# Tuning an antibody against a hydrogenase formation protein

The target was a hydrogenase formation protein from Alphaproteobacteria, possibly a single domain of it: MTDAPALSARIETAFARIAATRMAGVPVMNPALSVAMRGVHRHGGHWVGVLVTPWFMNLLLLPMTDEGPRRVGEKAALALPSGSYEGIWGHEDELGGYWSCSLFSPMFDFADQETAVATADAALAEIMAAPKPDADDDGMATIWAGNPAVPPPAKTEPAPSPSRRALFGLGQTGPWQAGS

The starting binder was an antibody Fv: VH: QVQLQQSDAELVKPGASVKISCKASGYLTDVYFIHWVKQKPEQGLEWIGYILMILGDTKYNEKFKGKATLTADKSSSTAYMQLNSLTSEDSAVYFCKMWNGGYWGQGTTLTVSS VL: DIVMTQSQKFMSTSLGNRVSVTCKASQNIGNNVAWFQQKPGQSPKTLIYSATIRASGVPDRFTGSGSGTDFTLTINNVQSEDLAEYFCQQYNSYPLTFGGGTKLEIK

Backbone model:
């Protein structure tokens, strides 16, 4: 059992440890950035928020109850108010299993933490907003980002959709693929 | 899986302005940057700036402040670059690009001719 | 501004050879280098980022190396389709800057 601030702190601690250990010295790290978990709140049976790290910005969904084992790397469509997002199942001992969806990776375009955090907050707001009934819904609903990421042992899977020996885990192949 | 489609080539007179578009389509995230790059024959590539589409935030190469204005229409996933007070030095091919994923537009040739 | 220098403006080689294109940064930029290929009349194509990481779909014969200030793009087993101009670009700090380019000719 936990509340949003406690979960947010636990996520930040886990990923700060990963940054200092498994990701230390990895070329895709942006040293201007640090770990920040944004906007953790309940939605359906999950905790939802956006995690900023020096190597990715991901939407996270953490189940509120133990749903049993899943394979790390398993994909599913995550139904959110703005539409469907490709989730990839990950696991960290401190957190258990969780769904992750890549929003941006690698993080080199972000020059500073303030912009990365503002972007995460704006992205979460858009993801959790109901779609507009009469605007360019087809554009938003039809065009989805995919694919993915940072090296193992993190989860991840590449975009639309490269093979991913490693998309989101260990230096996961990210958005640099042209998906063409 | 992302395509960047730029507007057609432009032939304009000195002193005019032009607005070049870059429409992103395909499998887009909620978060992406559109960068703009100038290429003159035999002079290489120059970074003009970017726009962070979700926030509308821009950053410019100081060399292009006052020359270029970057804007976006988020609902159509289209970025724009307006170039003002055109001179022959602005004649070039202009590219938009997404750094992440390595996507480049096809380029827009601008010819400024008196 | 960080100056990226490609001292070799032109290089000529034969099919199957190994060629190295070099790029020097005016200050330490860590691994924050990308390499691009531009064929005549086409848009640039990203080959390498983070100094050493190949972009998706790029053949294994393209490799990147170096860190700090000295960077190299190596093309092994040069093929006829490798006729292009090659640019490095730093993204350590703004403004982003490109090398002047190296044109590879194949005899």
């Amino acid at each position: 059992m936990t509340d949003a601030p406690a979960l947010s702190a636990r996520i930040e601690t886990a990923f700060a440890r990963i940054a200092a250990t498994r990701m230390a010295g990895v070329p895709v790290m942006n040293p201007a950035l640090s770990v920040a978990m944004r906007g953790v709140h309940r939605h359906g049976g999950h905790w939802v928020g956006v995690l900023v790290t020096p190597w990715f910005m991901n939407l996270l969904l953490l189940p509120m109850t133990d749903e049993g084992p899943r394979r790390v790397g398993e994909k599913a469509a995550l139904a959110l108010p703005s539409g469907s997002y490709e989730g990839i199942w990950g696991h960290e001992d401190e957190l258990g299993g969780y769904w992750s969806c890549s929003l941006f990776s690698p993080m080199f375009d972000f020059a500073d933490q303030e912009t990365a955090v503002a972007t995460a907050d704006a992205a979460l707001a858009e993801i959790m907003a109901a779609p507009k009934p009469d605007a360019d819904d087809d554009g938003m609903a039809t065009i989805w980002a995919g694919n993915p990421a940072v090296p193992p042992p993190a989860k991840t899977e590449p975009a639309p959709s490269p093979s991913r020996r490693a998309l989101f885990g260990l230096g996961q192949t990210g958005p640099w693929q042209a998906g063409s | 899986q992302v395509q960047l489609q730029q507007s057609d080539a432009e032939l304009v007179k000195p002193g005019a302005s032009v607005k070049i578009s870059c429409k992103a389509s395909g499998y887009l995230t909620d978060v992406y940057f559109i960068h703009w790059v100038k290429q003159k024959p035999e002079q290489g590539l120059e970074w003009i700036g970017y726009i962070l589409m979700i926030l509308g935030d821009t950053k410019y190469n100081e060399k292009f402040k006052g020359k270029a204005t970057l804007t976006a229409d988020k609902s159509s996933s289209t970025a724009y670059m307006q170039l003002n007070s055109l001179t022959s030095e602005d004649s070039a091919v202009y590219f938009c690009k997404m750094w992440n994923g390595g996507y480049w537009g096809q380029g827009t040739t601008l010819t400024v001719s008196s | 501004d960080i100056v990226m220098t490609q001292s070799q403006k032109f290089m000529s080689t034969s099919l199957g050879n190994r060629v190295s294109v070099t790029c020097k940064a005016s200050q330490n930029i860590g691994n924050n280098v990308a390499w691009f290929q531009q064929k005549p009349g086409q848009s640039p194509k990203t080959l390498i980022y983070s100094a050493t990481i190949r972009a998706s779909g790029v053949p294994d014969r393209f490799t990147g190396s170096g860190s700090g200030t000295d960077f190299t793009l190596t093309i092994n087993n040069v093929q006829s389709e490798d006729l292009a101009e090659y640019f490095c670009q730093q993204y350590n700090s703004y403004p982003l800057t490109f090398g002047g380019g190296t044109k590879l000719e194949i005899k």

The site combined a helical face (T115 to I127), a strand carrying L103 and F104, and the adjoining loop through F108, D109 and F110, with P27 and V28 on another loop. It thus mixed nonpolar surface with the acidic side chains of D109 and E126.

Antibody residues carry H: for the heavy chain or L: for the light chain and are numbered sequentially along each, while target residues have no prefix. Every structure and outcome here was computed, and none was measured.

## The heavy-chain loops

Variant H:W99R/H:N100Y/L:Y94E showed a predicted loss in affinity against the starting design. H:R99 formed a salt bridge with D109, where the tryptophan had only packed. But the antibody shifted, H:Y100 traded F104, P175 and a hydrogen bond to the S105 backbone for contact with P106, and L:E94 lost the tyrosine's bond to the D109 backbone. The new charge pair apparently could not cover those losses, and the start remained the working design.

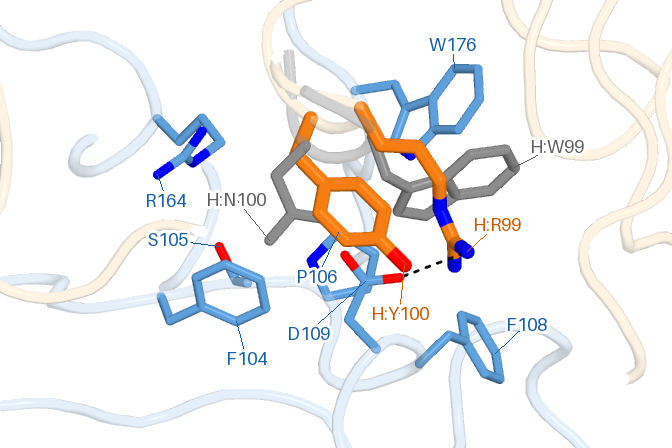
H:W99R and H:N100Y near F104, S105, P106 and D109, with old side chains gray, new ones orange and target residues blue. Dashes in these pictures mark polar contacts in a single prediction; the text goes by what most predictions agree on, which may be fewer bonds.

The H:L28Y/H:F33E variant was expected to bind far less tightly than the working design. H:L28 had made a backbone hydrogen bond with W144, and H:F33 had nestled against F104, D109 and F110. The variant could not be placed reliably, so its contacts are unknown, though replacing an aromatic ring with an acid beside D109 could both remove packing and add repulsion.

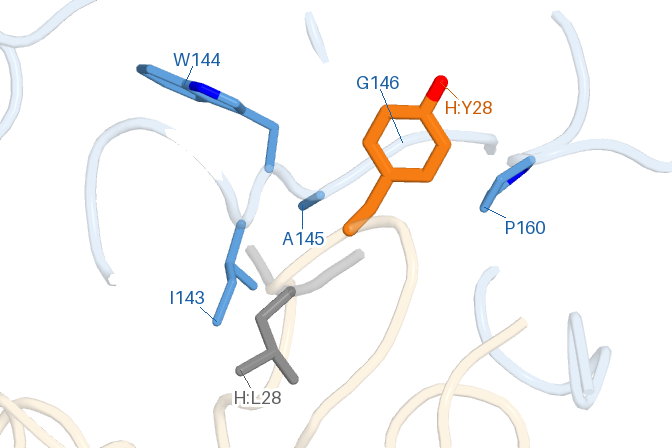
H:L28Y near I143, W144 and A145, with the variant laid onto the earlier design's pose.

H:L28V/L:Y49F brought essentially no change in predicted binding. In a shifted pose, H:V28 leaned on Y85 instead of bonding to the W144 backbone. L:F49 still lay against W176, suggesting that the tyrosine hydroxyl was dispensable there. Neither mutation was kept.

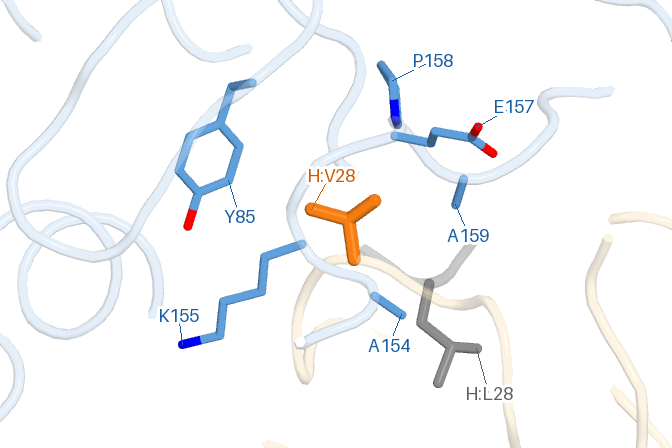
H:L28V near Y85 and A159, with the old binder laid onto the new pose.

Once H:Y27R/H:L55F/H:Y103W was made, the modelled grip became far looser. H:Y27 had rested on W144 and A145, H:L55 had fitted against A118 and T119, and H:Y103 had only grazed Q177 and S180. Added charge or bulk may have spoiled these fits, but no trustworthy complex emerged to show how.

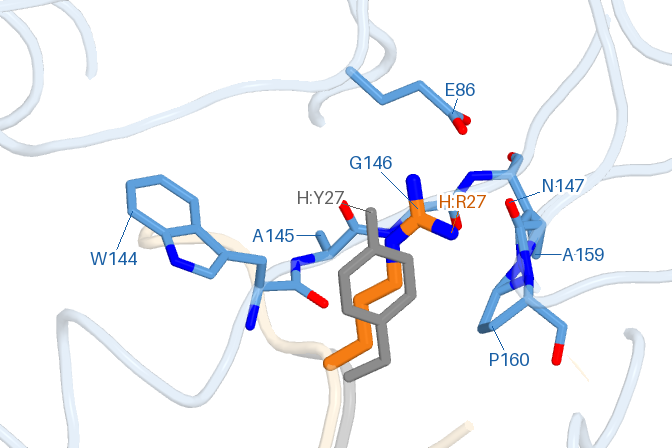
H:Y27R near E86, W144 and A145, with the variant laid onto the earlier design's pose.

## Around F108 and the helical face

L:N32D/L:Y49K likely made the antibody a far looser binder, according to the prediction. L:N32 had brushed F108, and L:Y49 had covered W176. Both mutations put charges beside aromatic surface, where shedding water would be costly, although the variant's position was too uncertain to confirm this.

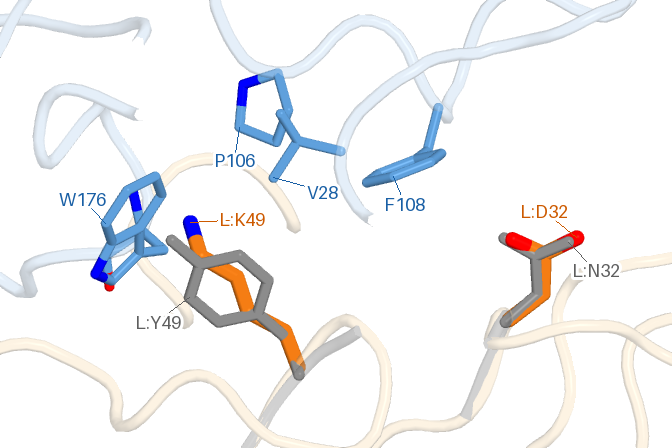
L:N32D and L:Y49K near F108 and W176, with the variant laid onto the earlier design's pose.

With H:Y50R/H:I54F, binding was predicted to be severely compromised. H:Y50 had sat at the edge of D109, while H:I54 had lain along T119, A122, A123 and E126. Small alanines let a partner approach a helix closely, so phenylalanine may have been too large. Without a dependable pose, arginine could equally have been responsible.

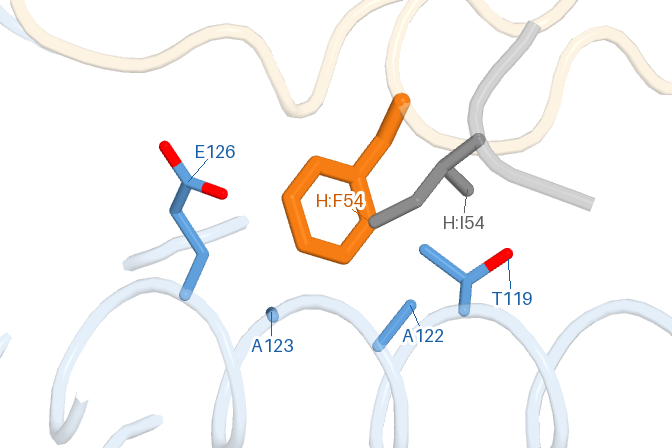
H:I54F beside T119, A122, A123 and E126.

Variant H:Y50N/L:S50Y/L:A55F gave a computed loss in affinity. L:Y50 reached F108 instead of the serine's partner, P27, and L:N31 also left P27 as the antibody moved. Neither H:N50 nor L:F55 found a lasting partner, whereas their predecessors had skimmed D109 and W176, respectively. Uncovering P27 may have contributed.

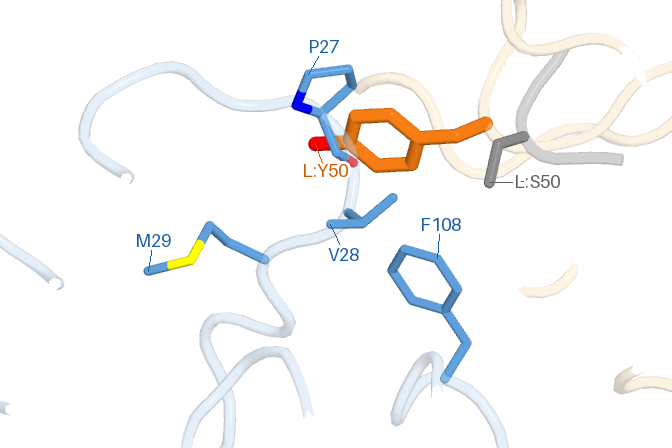
L:S50Y with P27, V28, M29 and F108.

The L:N31Y/L:I53F/L:Y91H variant was predicted to bind far more tightly, and it became the working design. L:Y31 stayed on P27, where an aromatic face could suit the proline ring better than a small amide. L:H91 kept the contact with F108, and L:F53 lost the isoleucine's faint touch on V28. The pose also adjusted, bringing H:L28 against Y85 and H:D30 against E126. No single mutation could be credited with the gain.

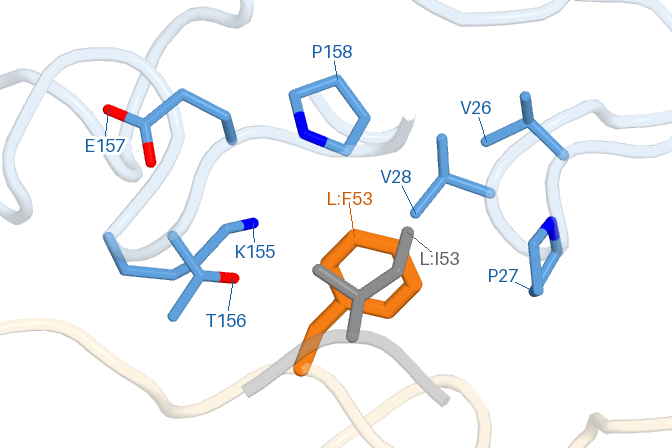
L:I53F with V26, P27 and V28.

## The heavy chain along the strand and helix

H:L28T/H:L52N produced a much worse binder in the model than the new working design. H:T28 still met Y85. H:L52 had lightly touched F110, T115 and T119, and its replacement hydrogen-bonded to T119, but H:V31 lost its hold on that residue. New contacts from H:N100 to the L103 backbone and from L:S50 to V28 evidently did not compensate. Nonpolar cover may have mattered more here than added hydrogen bonds.

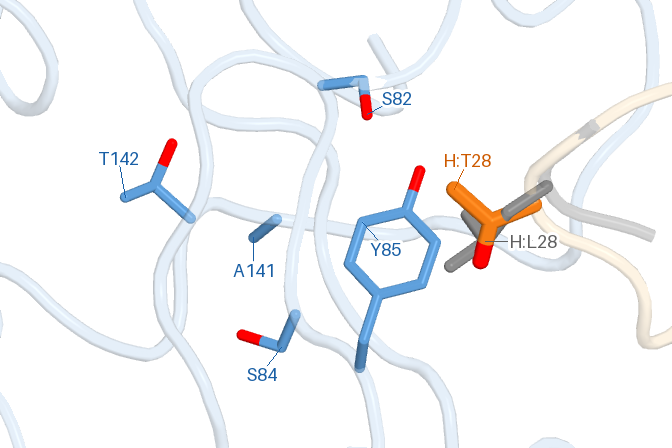
H:L28T near S82, S84 and Y85.

Once H:G26A/H:Y103H was introduced, the predicted grip loosened. H:G26 had skirted M140, T142, I143 and W144, while alanine grazed only W144, and H:H103 lost the tyrosine's slight contact with W144. H:Y32 gained F104, but H:V31 and H:I54 came off T119, and H:D30 no longer packed against E126. These peripheral mutations may have acted by shifting the antibody on the helix.

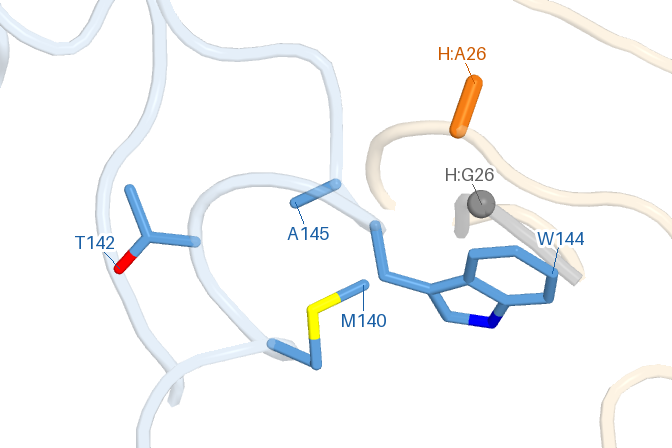
H:G26A near M140, T142 and W144.

H:W99M/H:N100Q made for a tighter binder in the prediction, and both mutations joined the working design. Tryptophan had lain against P106 and F108, whereas the flexible methionine settled against F108 and D109. H:Q100 preserved the F104 contact and the S105 backbone bond, though not the bond to P106. L:Y94 also closed onto D109. A better fit around that loop plausibly outweighed the packing lost between H:L28 and Y85, H:D30 and E126, and H:I54 and T119.

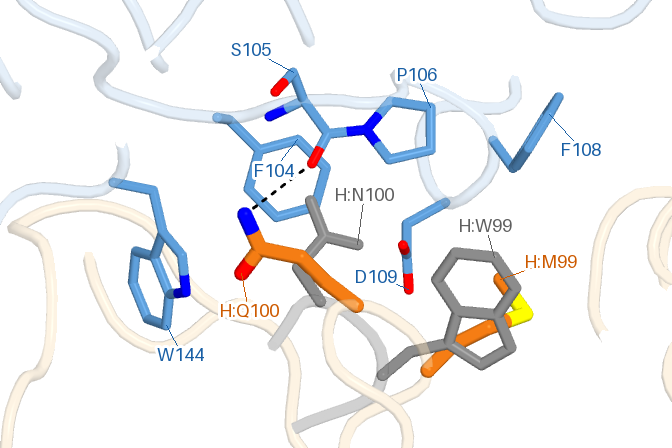
H:W99M and H:N100Q with F104, S105, P106, F108 and D109.

## CDR-H1 and the surface around L103

With H:Y27P/H:T29S, modelled binding was badly compromised. H:P27 met M140, where tyrosine had only brushed R164. H:T29 had both packed against L103 and hydrogen-bonded to its backbone, and serine did neither despite retaining a hydroxyl. H:L28 and H:Y32 gained contacts, but H:V31 left T119 and L:Y94 lost its packing on D109 and A111. The missing methyl group, proline's backbone constraint or both could have displaced the loop.

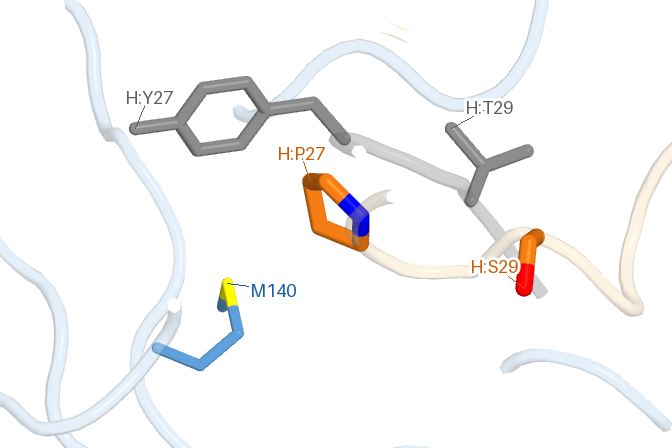
H:Y27P and H:T29S with M140, with the old binder laid onto the new pose.

Variant H:T29L/L:A55N showed about the same computed affinity and was not adopted. Leucine gave up the L103 interactions but reached Y85 and I127, while light-chain position 55 stayed clear of the target. H:Q100 also picked up W144, and L:S50 met F108. Fresh packing seemed to offset the lost hydrogen bond.

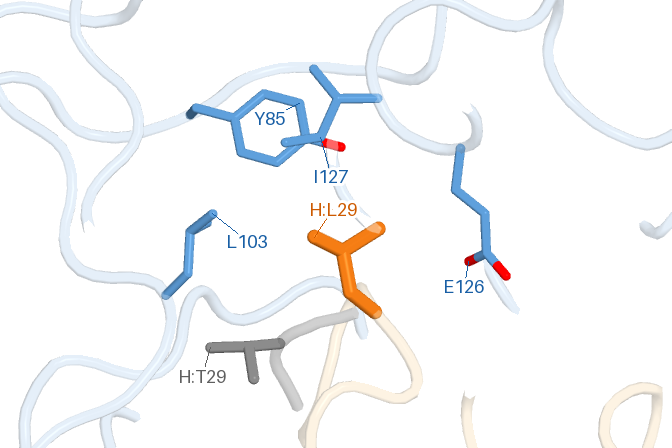
H:T29L near Y85, L103 and I127, with the old binder laid onto the new pose.

The H:L28T/H:D30N/L:G30R variant was expected to bind about as well as the working design, which stayed unchanged. H:N30 replaced an acid near E126 with a hydrogen bond to it. Position 28, previously disengaged, now lay along I143 to A145 and bonded to the W144 backbone. L:R30 grazed the P27 loop, which glycine had not reached, and H:I54 regained T119. These favorable-looking contacts do not explain the flat result.

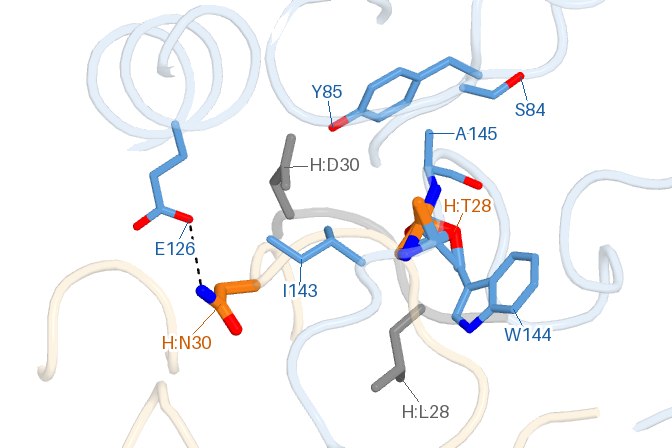
H:L28T and H:D30N near E126, I143, W144 and A145, with the old binder laid onto the new pose.

H:L28T/L:A55N left predicted binding roughly unchanged and was set aside. Neither position held the target steadily before or after, which fits their tolerance of polar replacements. The shifted pose brought H:D30 onto E126, H:I54 onto T119 and L:Y49 onto F108, without evident benefit.

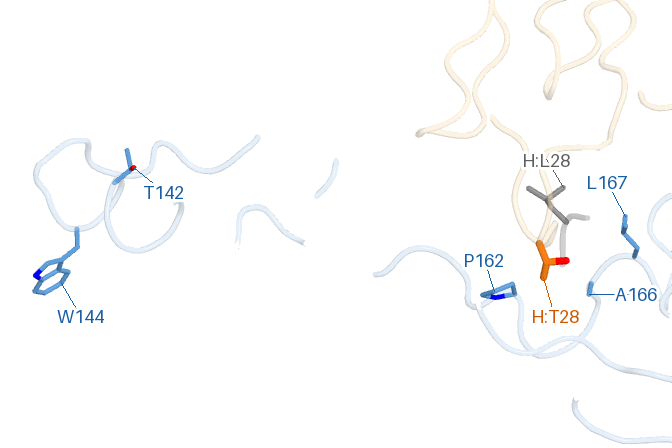
H:L28T with T142, W144 and P162.

Once H:T29L/H:L52N was made, the antibody was predicted to grip more loosely than the working design. H:L29 exchanged L103 for E126 and I127. H:N52 again replaced light contacts with a hydrogen bond to T119, and H:V31 again lost T119, although H:I54, L:Y49 and L:S50 gained packing. H:T29L and H:L28T had each been tolerated alongside L:A55N but fared worse alongside H:L52N. That points to the asparagine as the likely liability, though it was never tested alone.

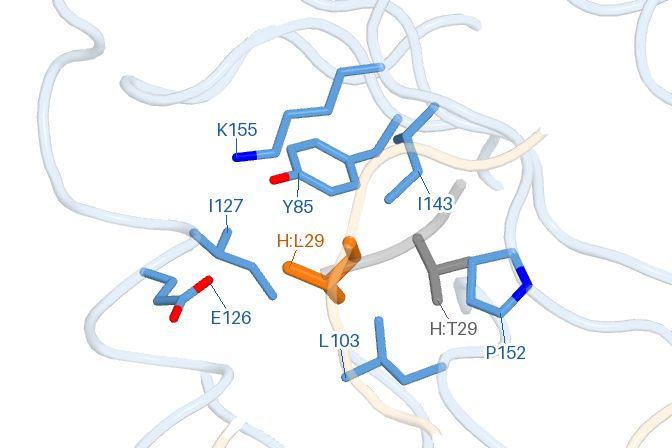
H:T29L near Y85, L103, E126 and I127.

## The whole interface

The best design carried H:W99M/H:N100Q and L:N31Y/L:I53F/L:Y91H, and was predicted to bind far better than the start: VH: QVQLQQSDAELVKPGASVKISCKASGYLTDVYFIHWVKQKPEQGLEWIGYILMILGDTKYNEKFKGKATLTADKSSSTAYMQLNSLTSEDSAVYFCKMMQGGYWGQGTTLTVSS VL: DIVMTQSQKFMSTSLGNRVSVTCKASQNIGYNVAWFQQKPGQSPKTLIYSATFRASGVPDRFTGSGSGTDFTLTINNVQSEDLAEYFCQQHNSYPLTFGGGTKLEIK

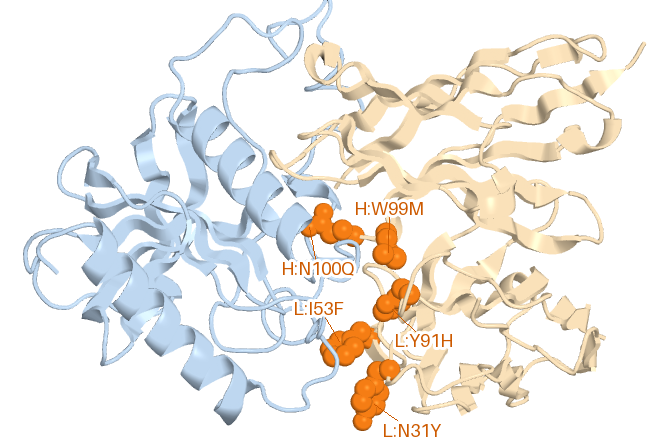
The final complex, with the target pale blue, the binder pale orange and side chains that differ from the start as orange spheres.

For this target, the predictions favored aliphatic side chains along the helix, supplied by H:V31, H:I54 and H:L55, with H:L52 at the margin. H:K74 added a salt bridge to E126. On the strand, H:T29 offered L103 both packing and a backbone hydrogen bond, although leucine was tolerated in one combination.

From F104 to A111, the favored design used an aromatic ring at H:F33, a flexible nonpolar chain at H:M99 and a ring against F108 at L:H91. Its hydrogen bonds ran from H:H35 to D109, L:Y94 to the D109 backbone and H:Q100 to the S105 backbone. An aromatic L:Y31 covered P27. The gains came in groups, so those groups are best kept together.

The predictions disfavored variants that replaced contacting aromatics with charges, enlarged H:I54 or H:L55 to phenylalanine, made H:L52 an asparagine, or paired proline at H:27 with serine at H:29. An added hydrogen bond or salt bridge did not guarantee a predicted gain, so the packing around it deserves protection first.